Researcher: What is the target, and where does the binder sit?

Modeller: It is caffeoyl-CoA O-methyltransferase, a plant enzyme from Pentapetalae. A 69-residue minibinder lies across a site of helices, strands and loops, with both hydrophobic and charged side chains. Every structure and outcome here is a model's prediction, and none is an experimental measurement.

Researcher: The target sequence is MNAKKTIEVGVFTGYSLLTTALIFPDDGKIIAIDPDREAYKAGLPFIQKANMTHKIQFIQSDAMKVMNDFLAKGEEGTFDFAFVDADKENYINYHEQLLKLVKVGGIIAYDNTQWFGTVAAPEDDDMLDYLKGCRGHIIKLNSFLENDSRIELAQLSIGDGLTLCKRLK

The starting binder is EYELMNMYLDIIKNSGLSSIDAFVVGFIFLKEPRPRFDKAFLEAGTDSKEAEEFVDLLMEFAEKFKKLQ

Structure prediction before any mutation:
């Protein structure tokens, strides 16, 4: 696979970003978007150790703004792979823009789509307010993806759930 | 971790997967250690020996993976 252009929404310490940089082609580029620069800075020494900093363009910004800017520049269908590990309430909004940016046959991956098992569990008093809010957004995303004829869906029980969407059209 | 790495490399080598599917399998494998890496990094930062070992594992996997391409 010649995945030369990727987009990553949500970066945190940069573990997934380093993973992507390591397995994609040496001339590949990753657009990494997160409003929080401090976690990225803390993880940057490991990316430097692996000599992968030249593959990464980190953008401290809101992801919808960046993706809309790329679409306005005519970047539709120019990305080969996308990974999302960010604010769950915006995953469907990210999905709509990523289906425009990622080529037909490309992959969009969503992390945390099973969210500690809470998407299948009844609501109870033990669940933190944050987790209860995320549970609702993940349930809504899963239903949306299951009914989206533009993609082929595969859900994997790795970590807190990984969902792969292959763009069909 | 090295056992799991070699299992995934064998699957890719023996499967006849398309190059895009092979990259997806590699990405899935490299995501598996993330909780252990995050814990090690949060405990000791860039001085963490365990976090550094995960980075070394990732680099070794990537080198072997690219040789299969």
């Amino acid at each position: 696979m010649n995945a030369k252009k990727t987009i990553e929404v949500g970066v945190f310490t940069g573990y997934s970003l380093l993973t992507t940089a390591l397995i994609f082609p040496d001339d590949g580029k990753i657009i990494a978007i997160d409003p929080d620069r401090e976690a990225y800075k803390a993880g940057l020494p490991f990316i430097q150790k692996a000599n992968m900093t030249h593959k990464i363009q980190f953008i401290q910004s809101d992801a919808m703004k960046v993706m809309n800017d790329f679409l306005a520049k005519g970047e539709e269908g120019t990305f080969d792979f996308a990974f999302v590990d960010a604010d769950k309430e915006n995953y469907i909004n990210y999905h709509e823009q990523l289906l425009k940016l990622v080529k037909v046959g490309g992959i969009i991956a969503y992390d945390n789509t099973q969210w500690f098992g809470t998407v299948a569990a009844p609501e109870d008093d033990d669940m933190l307010d944050y987790l209860k809010g995320c549970r609702g957004h993940i349930i809504k995303l899963n239903s949306f993806l299951e009914n989206d004829s533009r993609i082929e869906l595969a859900q994997l029980s790795i970590g807190d759930g990984l969902t792969l969407c292959k763009r069909l059209k | 971790e090295y056992e799991l790495m070699n299992m995934y490399l064998d699957i890719i080598k023996n499967s006849g997967l398309s190059s895009i599917d092979a990259f997806v399998v590699g990405f899935i494998f490299l995501k598996e250690p993330r909780p252990r890496f995050d814990k090690a990094f949060l405990e000791a930062g860039t001085d963490s020996k365990e976090a550094e070992e995960f980075v070394d594992l990732l680099m070794e996997f990537a080198e072997k993976f690219k040789k299969l391409q």

Each mutant is compared with the incumbent, the best design so far. How does F27->K in the binder's second helix fare?

Modeller: Predicted binding is essentially unchanged, and the start remains the incumbent. The phenylalanine rests against target T19, I23, F81 and F83. Lysine keeps F83 and hydrogen-bonds to target S16, while binder R34 loses its own bond to S16. New packing by binder V24 and L30 may help offset the lost ring.

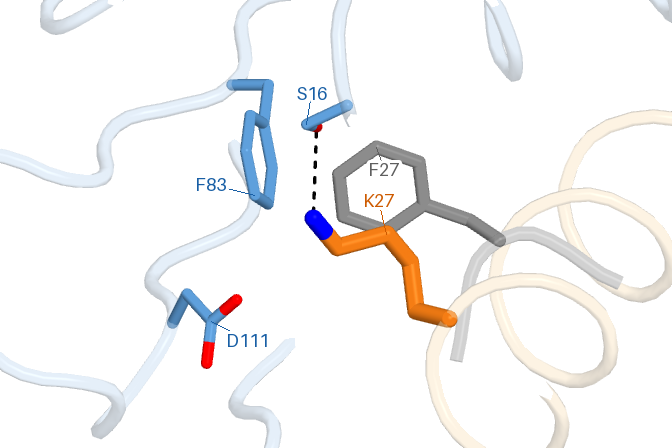
F27->K near target S16, F83 and D111, with the old side chain gray, the new one orange and target residues blue. Here and below, any dashes link polar atoms that lie close in one sampled model; the text goes by what most predictions agree on, which may be fewer bonds.

Researcher: What about F37->V, further along that helix?

Modeller: The calculation has no real preference, so the edit is not kept. The ring lies against target Y15 and F46. The valine cannot be placed reliably, which leaves the tie unexplained.

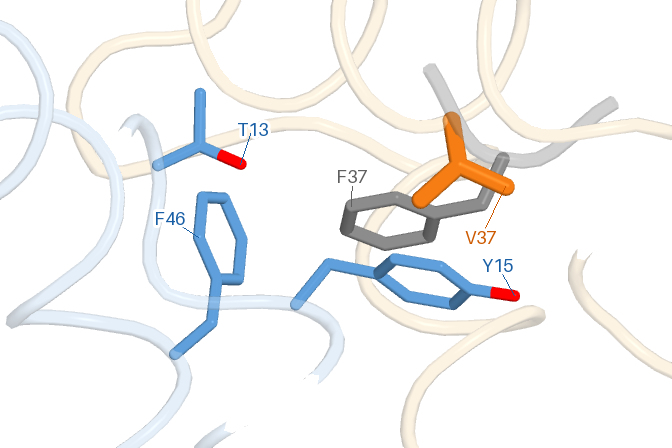
F37->V beside target T13, Y15 and F46.

Researcher: And G26->N + G45->A + A51->K?

Modeller: Predicted binding is reduced. Binder G26 in the second helix grazes target I23, G45 in the loop grazes target F46, and A51 in the third helix sits against that same F46. Each edit enlarges a small residue, so crowding is plausible, but the mutant's geometry is uncertain and no single edit can be blamed.

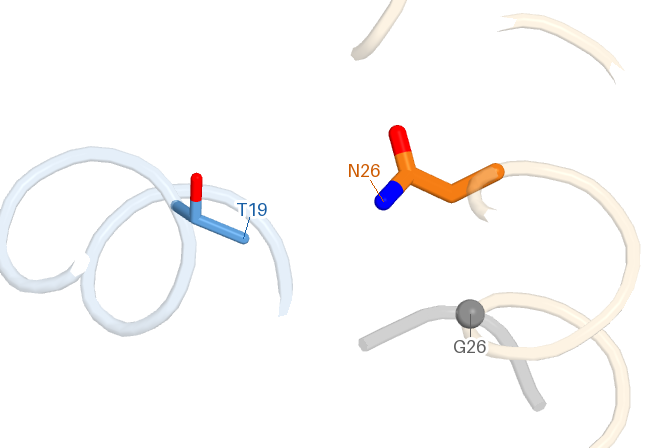
G26->N, overlaid on the incumbent's pose, near target T19.

Researcher: What does D38->P do?

Modeller: It is disfavored by the calculation. The aspartate only brushes target T13, and the proline's contacts are unresolved. Proline lacks a backbone amide hydrogen, so it may disturb the second helix.

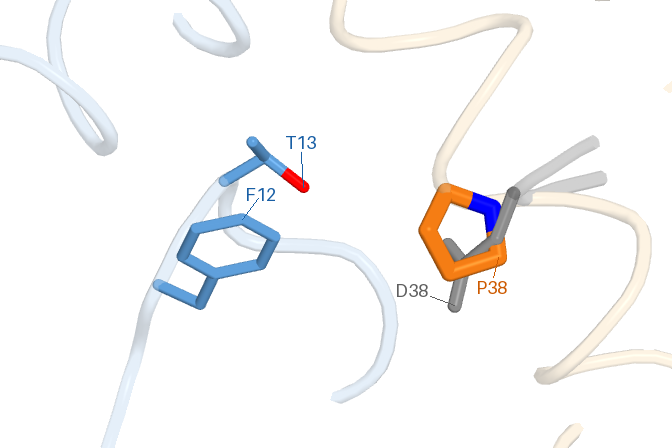
D38->P beside target F12 and T13.

Researcher: How about K66->Y, late in the third helix?

Modeller: That is predicted to diminish binding. The lysine hydrogen-bonds to the backbone of target L22 and F24, leans on I23 and forms a salt bridge with D26, although target K55 brings a like charge close. Tyrosine has no dependable placement, but losing the charged amine probably costs more than relieving that repulsion gains.

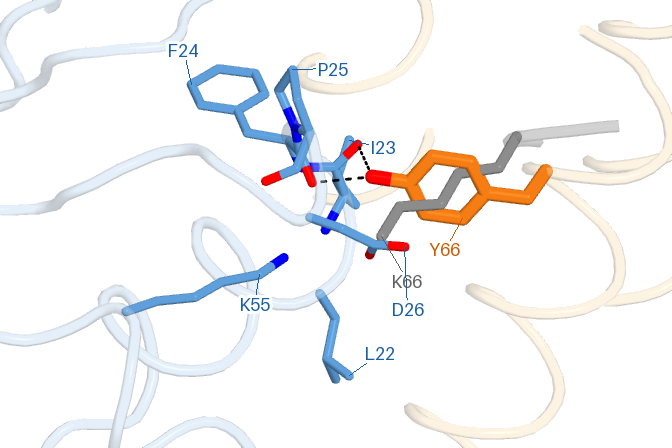
K66->Y among target L22, I23, F24, D26 and K55.

Researcher: What happens with D38->V?

Modeller: Predicted binding is reduced. The aspartate's light touch on target T13 hardly explains this, and the valine's position is uncertain. Valine branches close to the backbone and has no polar tip, either of which could matter in this helix.

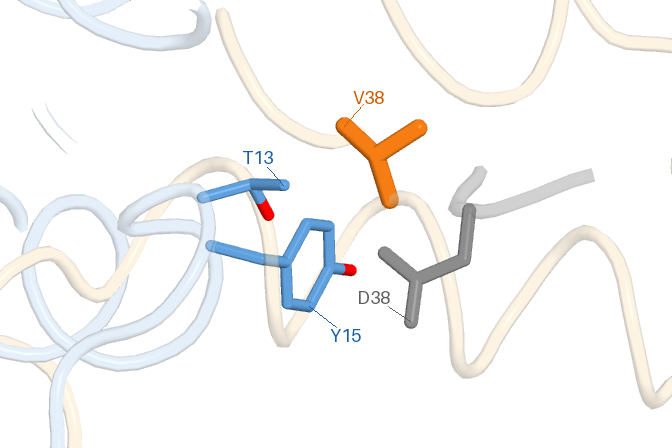
D38->V, overlaid on the incumbent's pose, near target T13 and Y15.

Researcher: And D56->P + L58->V + M59->W, all in the third helix?

Modeller: The calculation disfavors them. Binder D56 pairs with the charge of target K49, L58 nestles against target Y15, L18 and L22, and M59 meets target L22 and A50. The new arrangement is unclear. Proline could bend the helix, valine could fall short, or tryptophan could crowd its neighbors.

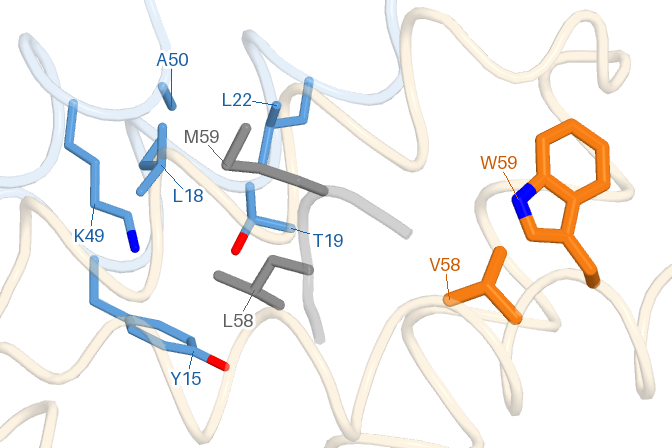
L58->V + M59->W, overlaid on the incumbent's pose, near target Y15, L18, L22 and A50.

Researcher: What about G26->D alone?

Modeller: It is predicted to diminish binding. The glycine just reaches target I23, and the aspartate cannot be located with confidence. Asparagine here also belongs to a disfavored mutant, so this position may have little room for a side chain.

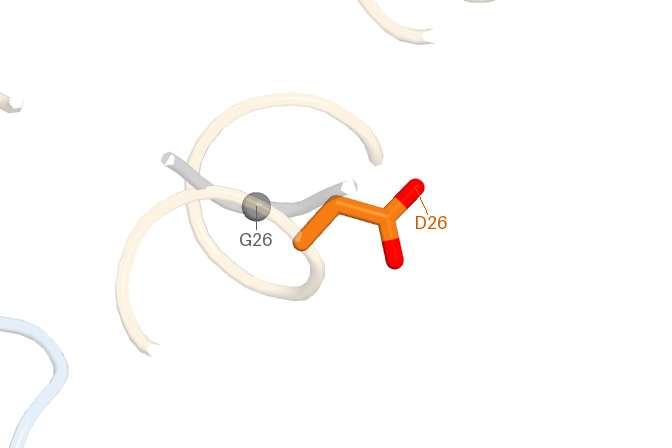
G26->D, overlaid on the incumbent's pose, with no target residue close enough to draw.

Researcher: How does I28->F + D38->T + K66->R compare?

Modeller: Predicted binding is reduced, so the start is still the incumbent. Binder I28, in the second helix, fits against target L156 and I158. The mutant also alters the aspartate near target T13 and the lysine paired with target D26. Its structure is too uncertain to interpret, and the effects cannot be separated.

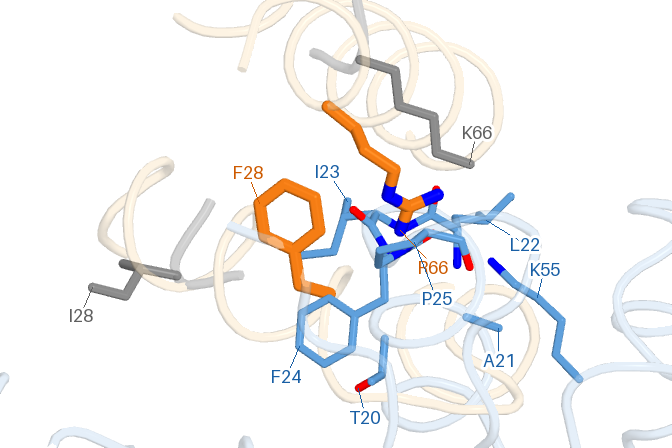
I28->F + K66->R, overlaid on the incumbent's pose, with target L22, I23, F24 and K55.

Researcher: And I20->F + V24->I + K31->Q, in the second helix?

Modeller: Predicted binding is greatly improved, and this mutant becomes the incumbent. At position 20, isoleucine touches target M1 and I107, whereas phenylalanine lies against D80 and I107 and makes a backbone-to-backbone hydrogen bond with M1. At 24, valine scarcely reaches target L164, while isoleucine meets F81 and I107. At 31, lysine's contacts with target S16, F83 and D111 give way to a glutamine hydrogen bond with T19.

Binder F23, F27 and I28 also gain packing, though R34, M59 and K66 give up some contact. Fuller coverage of the target's hydrophobic strands is a plausible reason for the gain, but the credit belongs to the edits together.

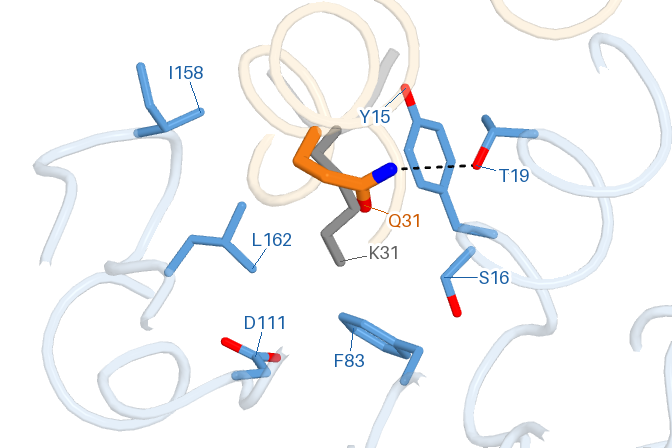
K31->Q among target S16, T19, F83 and D111.

Researcher: What does D38->E do on that background?

Modeller: It is predicted to diminish binding sharply. In this incumbent, the aspartate sits against target F12 and T13 and hydrogen-bonds to T13. Glutamate has no trustworthy placement, but it keeps the charge and adds a methylene, which suggests that length matters at this target loop.

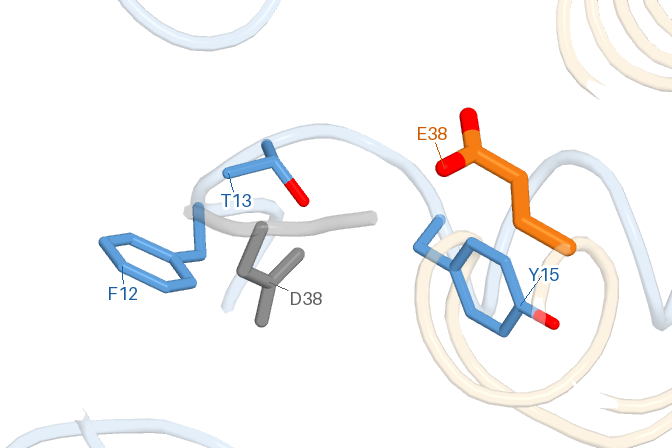
D38->E, overlaid on the incumbent's pose, near target F12, T13 and Y15.

Researcher: How about P33->F + F41->V + E52->N?

Modeller: Predicted binding stays about level, and the incumbent stands. In the second helix, either residue at 33 only skims target Y15, while valine at 41 keeps target T13 and F46 but loses A42 and G43. In the third, asparagine gives up glutamate's salt bridge to target K49 and most of its contact with F46. Binder V55 gains packing against target K49, though the contacts do not fully explain the tie.

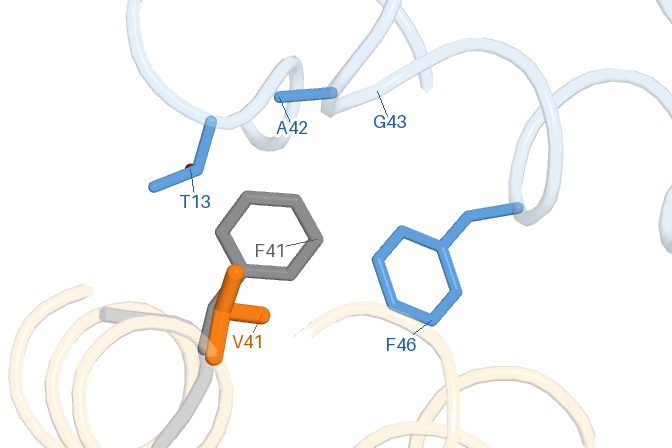
F41->V beside target T13, A42, G43 and F46.

Researcher: And S19->T?

Modeller: It is neither favored nor disfavored by the calculation, and is not carried forward. The serine, next to binder F20, rests on target M1, which threonine only grazes. That contact with the target's chain end seems to matter little.

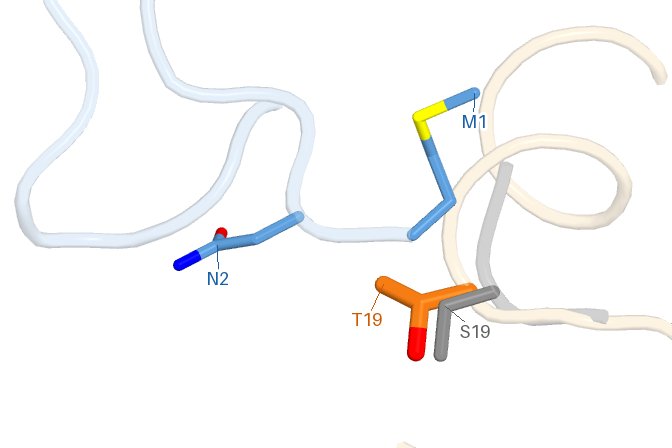
S19->T near target M1 and N2.

Researcher: What comes of S19->Q + R34->K + M59->V?

Modeller: Predicted binding is effectively unchanged, so the incumbent stays. Glutamine loses hold of target M1, and valine trades methionine's packing against target K49 and A50 for glancing contact with L22 and A50. Lysine at 34, in the second helix, preserves arginine's contact with target Y15 and its salt bridges to D85 and D111. Either positive side chain appears to suit this acidic pair.

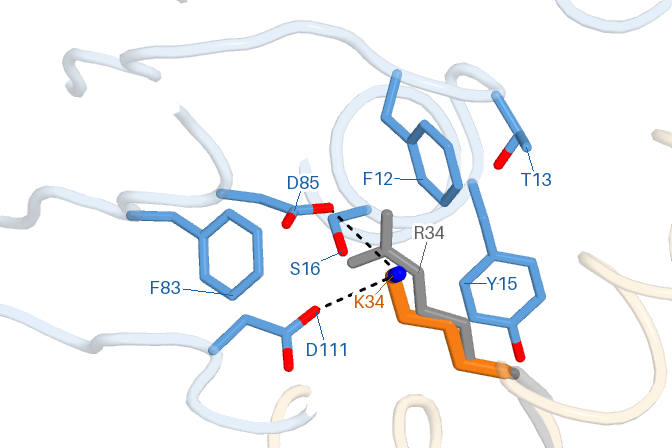
R34->K among target Y15, D85 and D111.

Researcher: And S19->D + Q31->K + T46->K?

Modeller: This mutant is disfavored by the calculation. Aspartate lets go of target M1, and lysine at loop position 46 keeps target P45 but loses F46. Lysine at 31 exchanges the hydrogen bond to target T19 for a salt bridge with D111 and contact with I158. Binder E32 and P35 also lose contacts with the target loop at G159 and D160. These losses may together outweigh the new salt bridge.

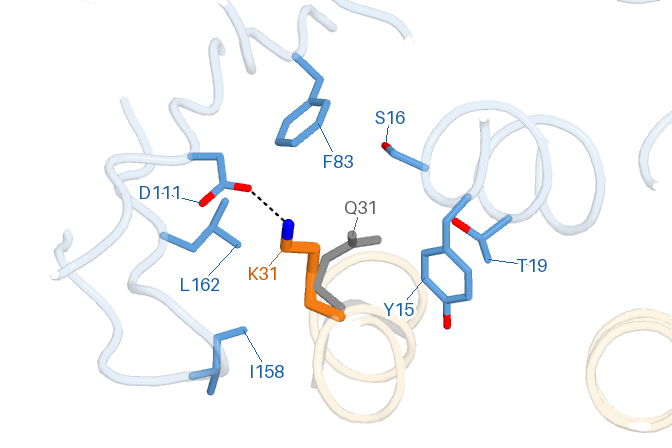
Q31->K among target T19, D111 and I158.

Researcher: What about F65->L in the third helix?

Modeller: The calculation rates it about even, and it is not kept. Both side chains lean on target I23, so a smaller hydrophobic residue seems sufficient. Among the shifts elsewhere, binder Q31 loses its hydrogen bond to target T19 while binder R34 gains one to target S16.

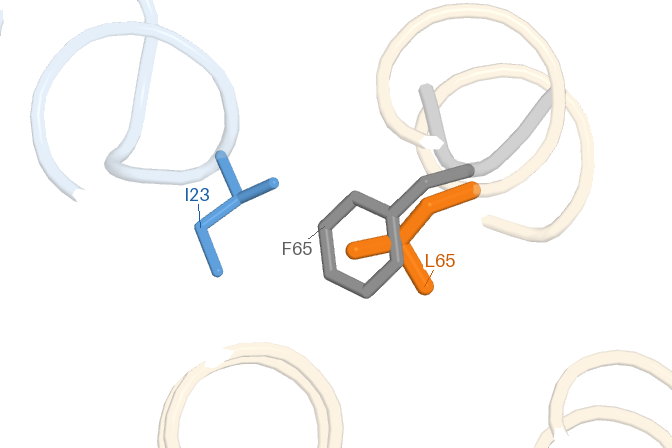
F65->L beside target I23.

Researcher: How does F41->V + T46->P + L58->A fare?

Modeller: There is no clear change in predicted binding, so the incumbent remains. Valine holds target A42 and F46 but drops T13 and G43, and proline keeps target P45 but drops F46. Alanine loses leucine's packing against target Y15 and T19. Binder F20 and M59 pick up target G106 and L22, respectively, but other contacts lapse, including binder D56's salt bridge. Why so much trimming is tolerated is unclear.

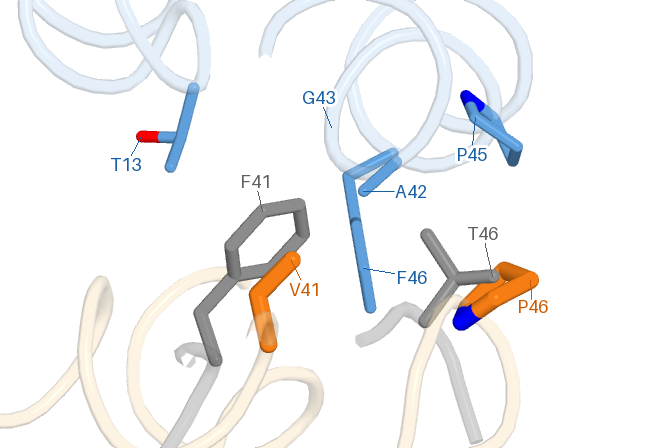
F41->V + T46->P near target T13, A42, G43, P45 and F46.

Researcher: And F54->I, in the third helix?

Modeller: It is predicted to boost binding, and the mutant becomes the incumbent. The phenylalanine has no consistent contact with the target, and isoleucine only brushes target Y15, so contacts do not explain the gain. It might reflect how the binder's own helices settle together.

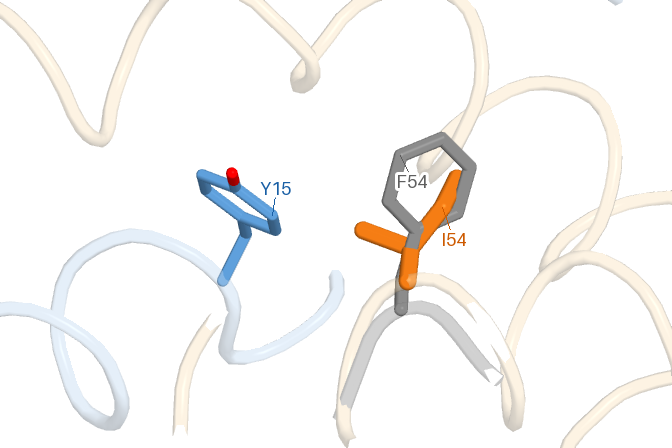
F54->I near target Y15.

Researcher: Which design comes out best overall?

Modeller: The one carrying I20->F + V24->I + K31->Q + F54->I, which the calculation strongly favors over the start and whose interface is confidently predicted. Its sequence is EYELMNMYLDIIKNSGLSSFDAFIVGFIFLQEPRPRFDKAFLEAGTDSKEAEEIVDLLMEFAEKFKKLQ

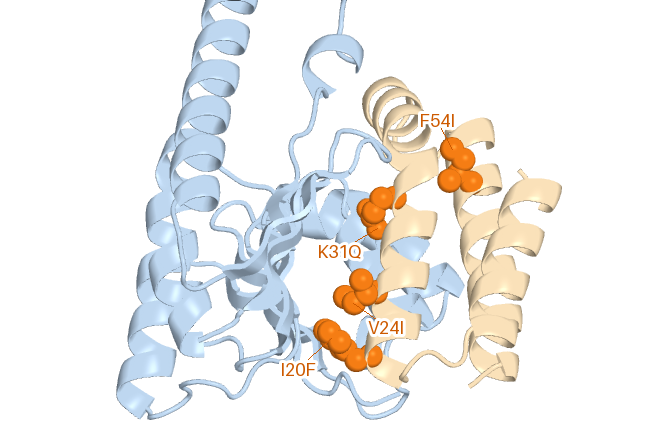
The final complex, with the target pale blue, the binder pale orange and side chains that differ from the start as orange spheres.

Researcher: So what does this target want from a binder?

Modeller: The predictions favor a hydrophobic face on the second helix, with binder F20, F23, I24, F27 and I28 covering target strand residues such as F81, F83, I107 and L156. Beside it they favor a positive side chain at 34 for target D85 and D111, and a short aspartate at 38 for target T13. Glutamine at 31 is favored as a package with binder F20 and I24. The third helix does best with isoleucine at 54, hydrophobic residues facing target L18, L22 and I23, and lysine at 66 for target D26 and the nearby backbone.

Binder positions 19, 41 and 65 appear tolerant, and even 27 and 37 each accept a substitution. The predictions argue against proline, valine or especially glutamate at 38, tyrosine at 66, and aspartate in place of glycine at 26. Enlarging binder G45 and A51 or putting proline at 56 also deserves caution, though that evidence comes only from combined edits.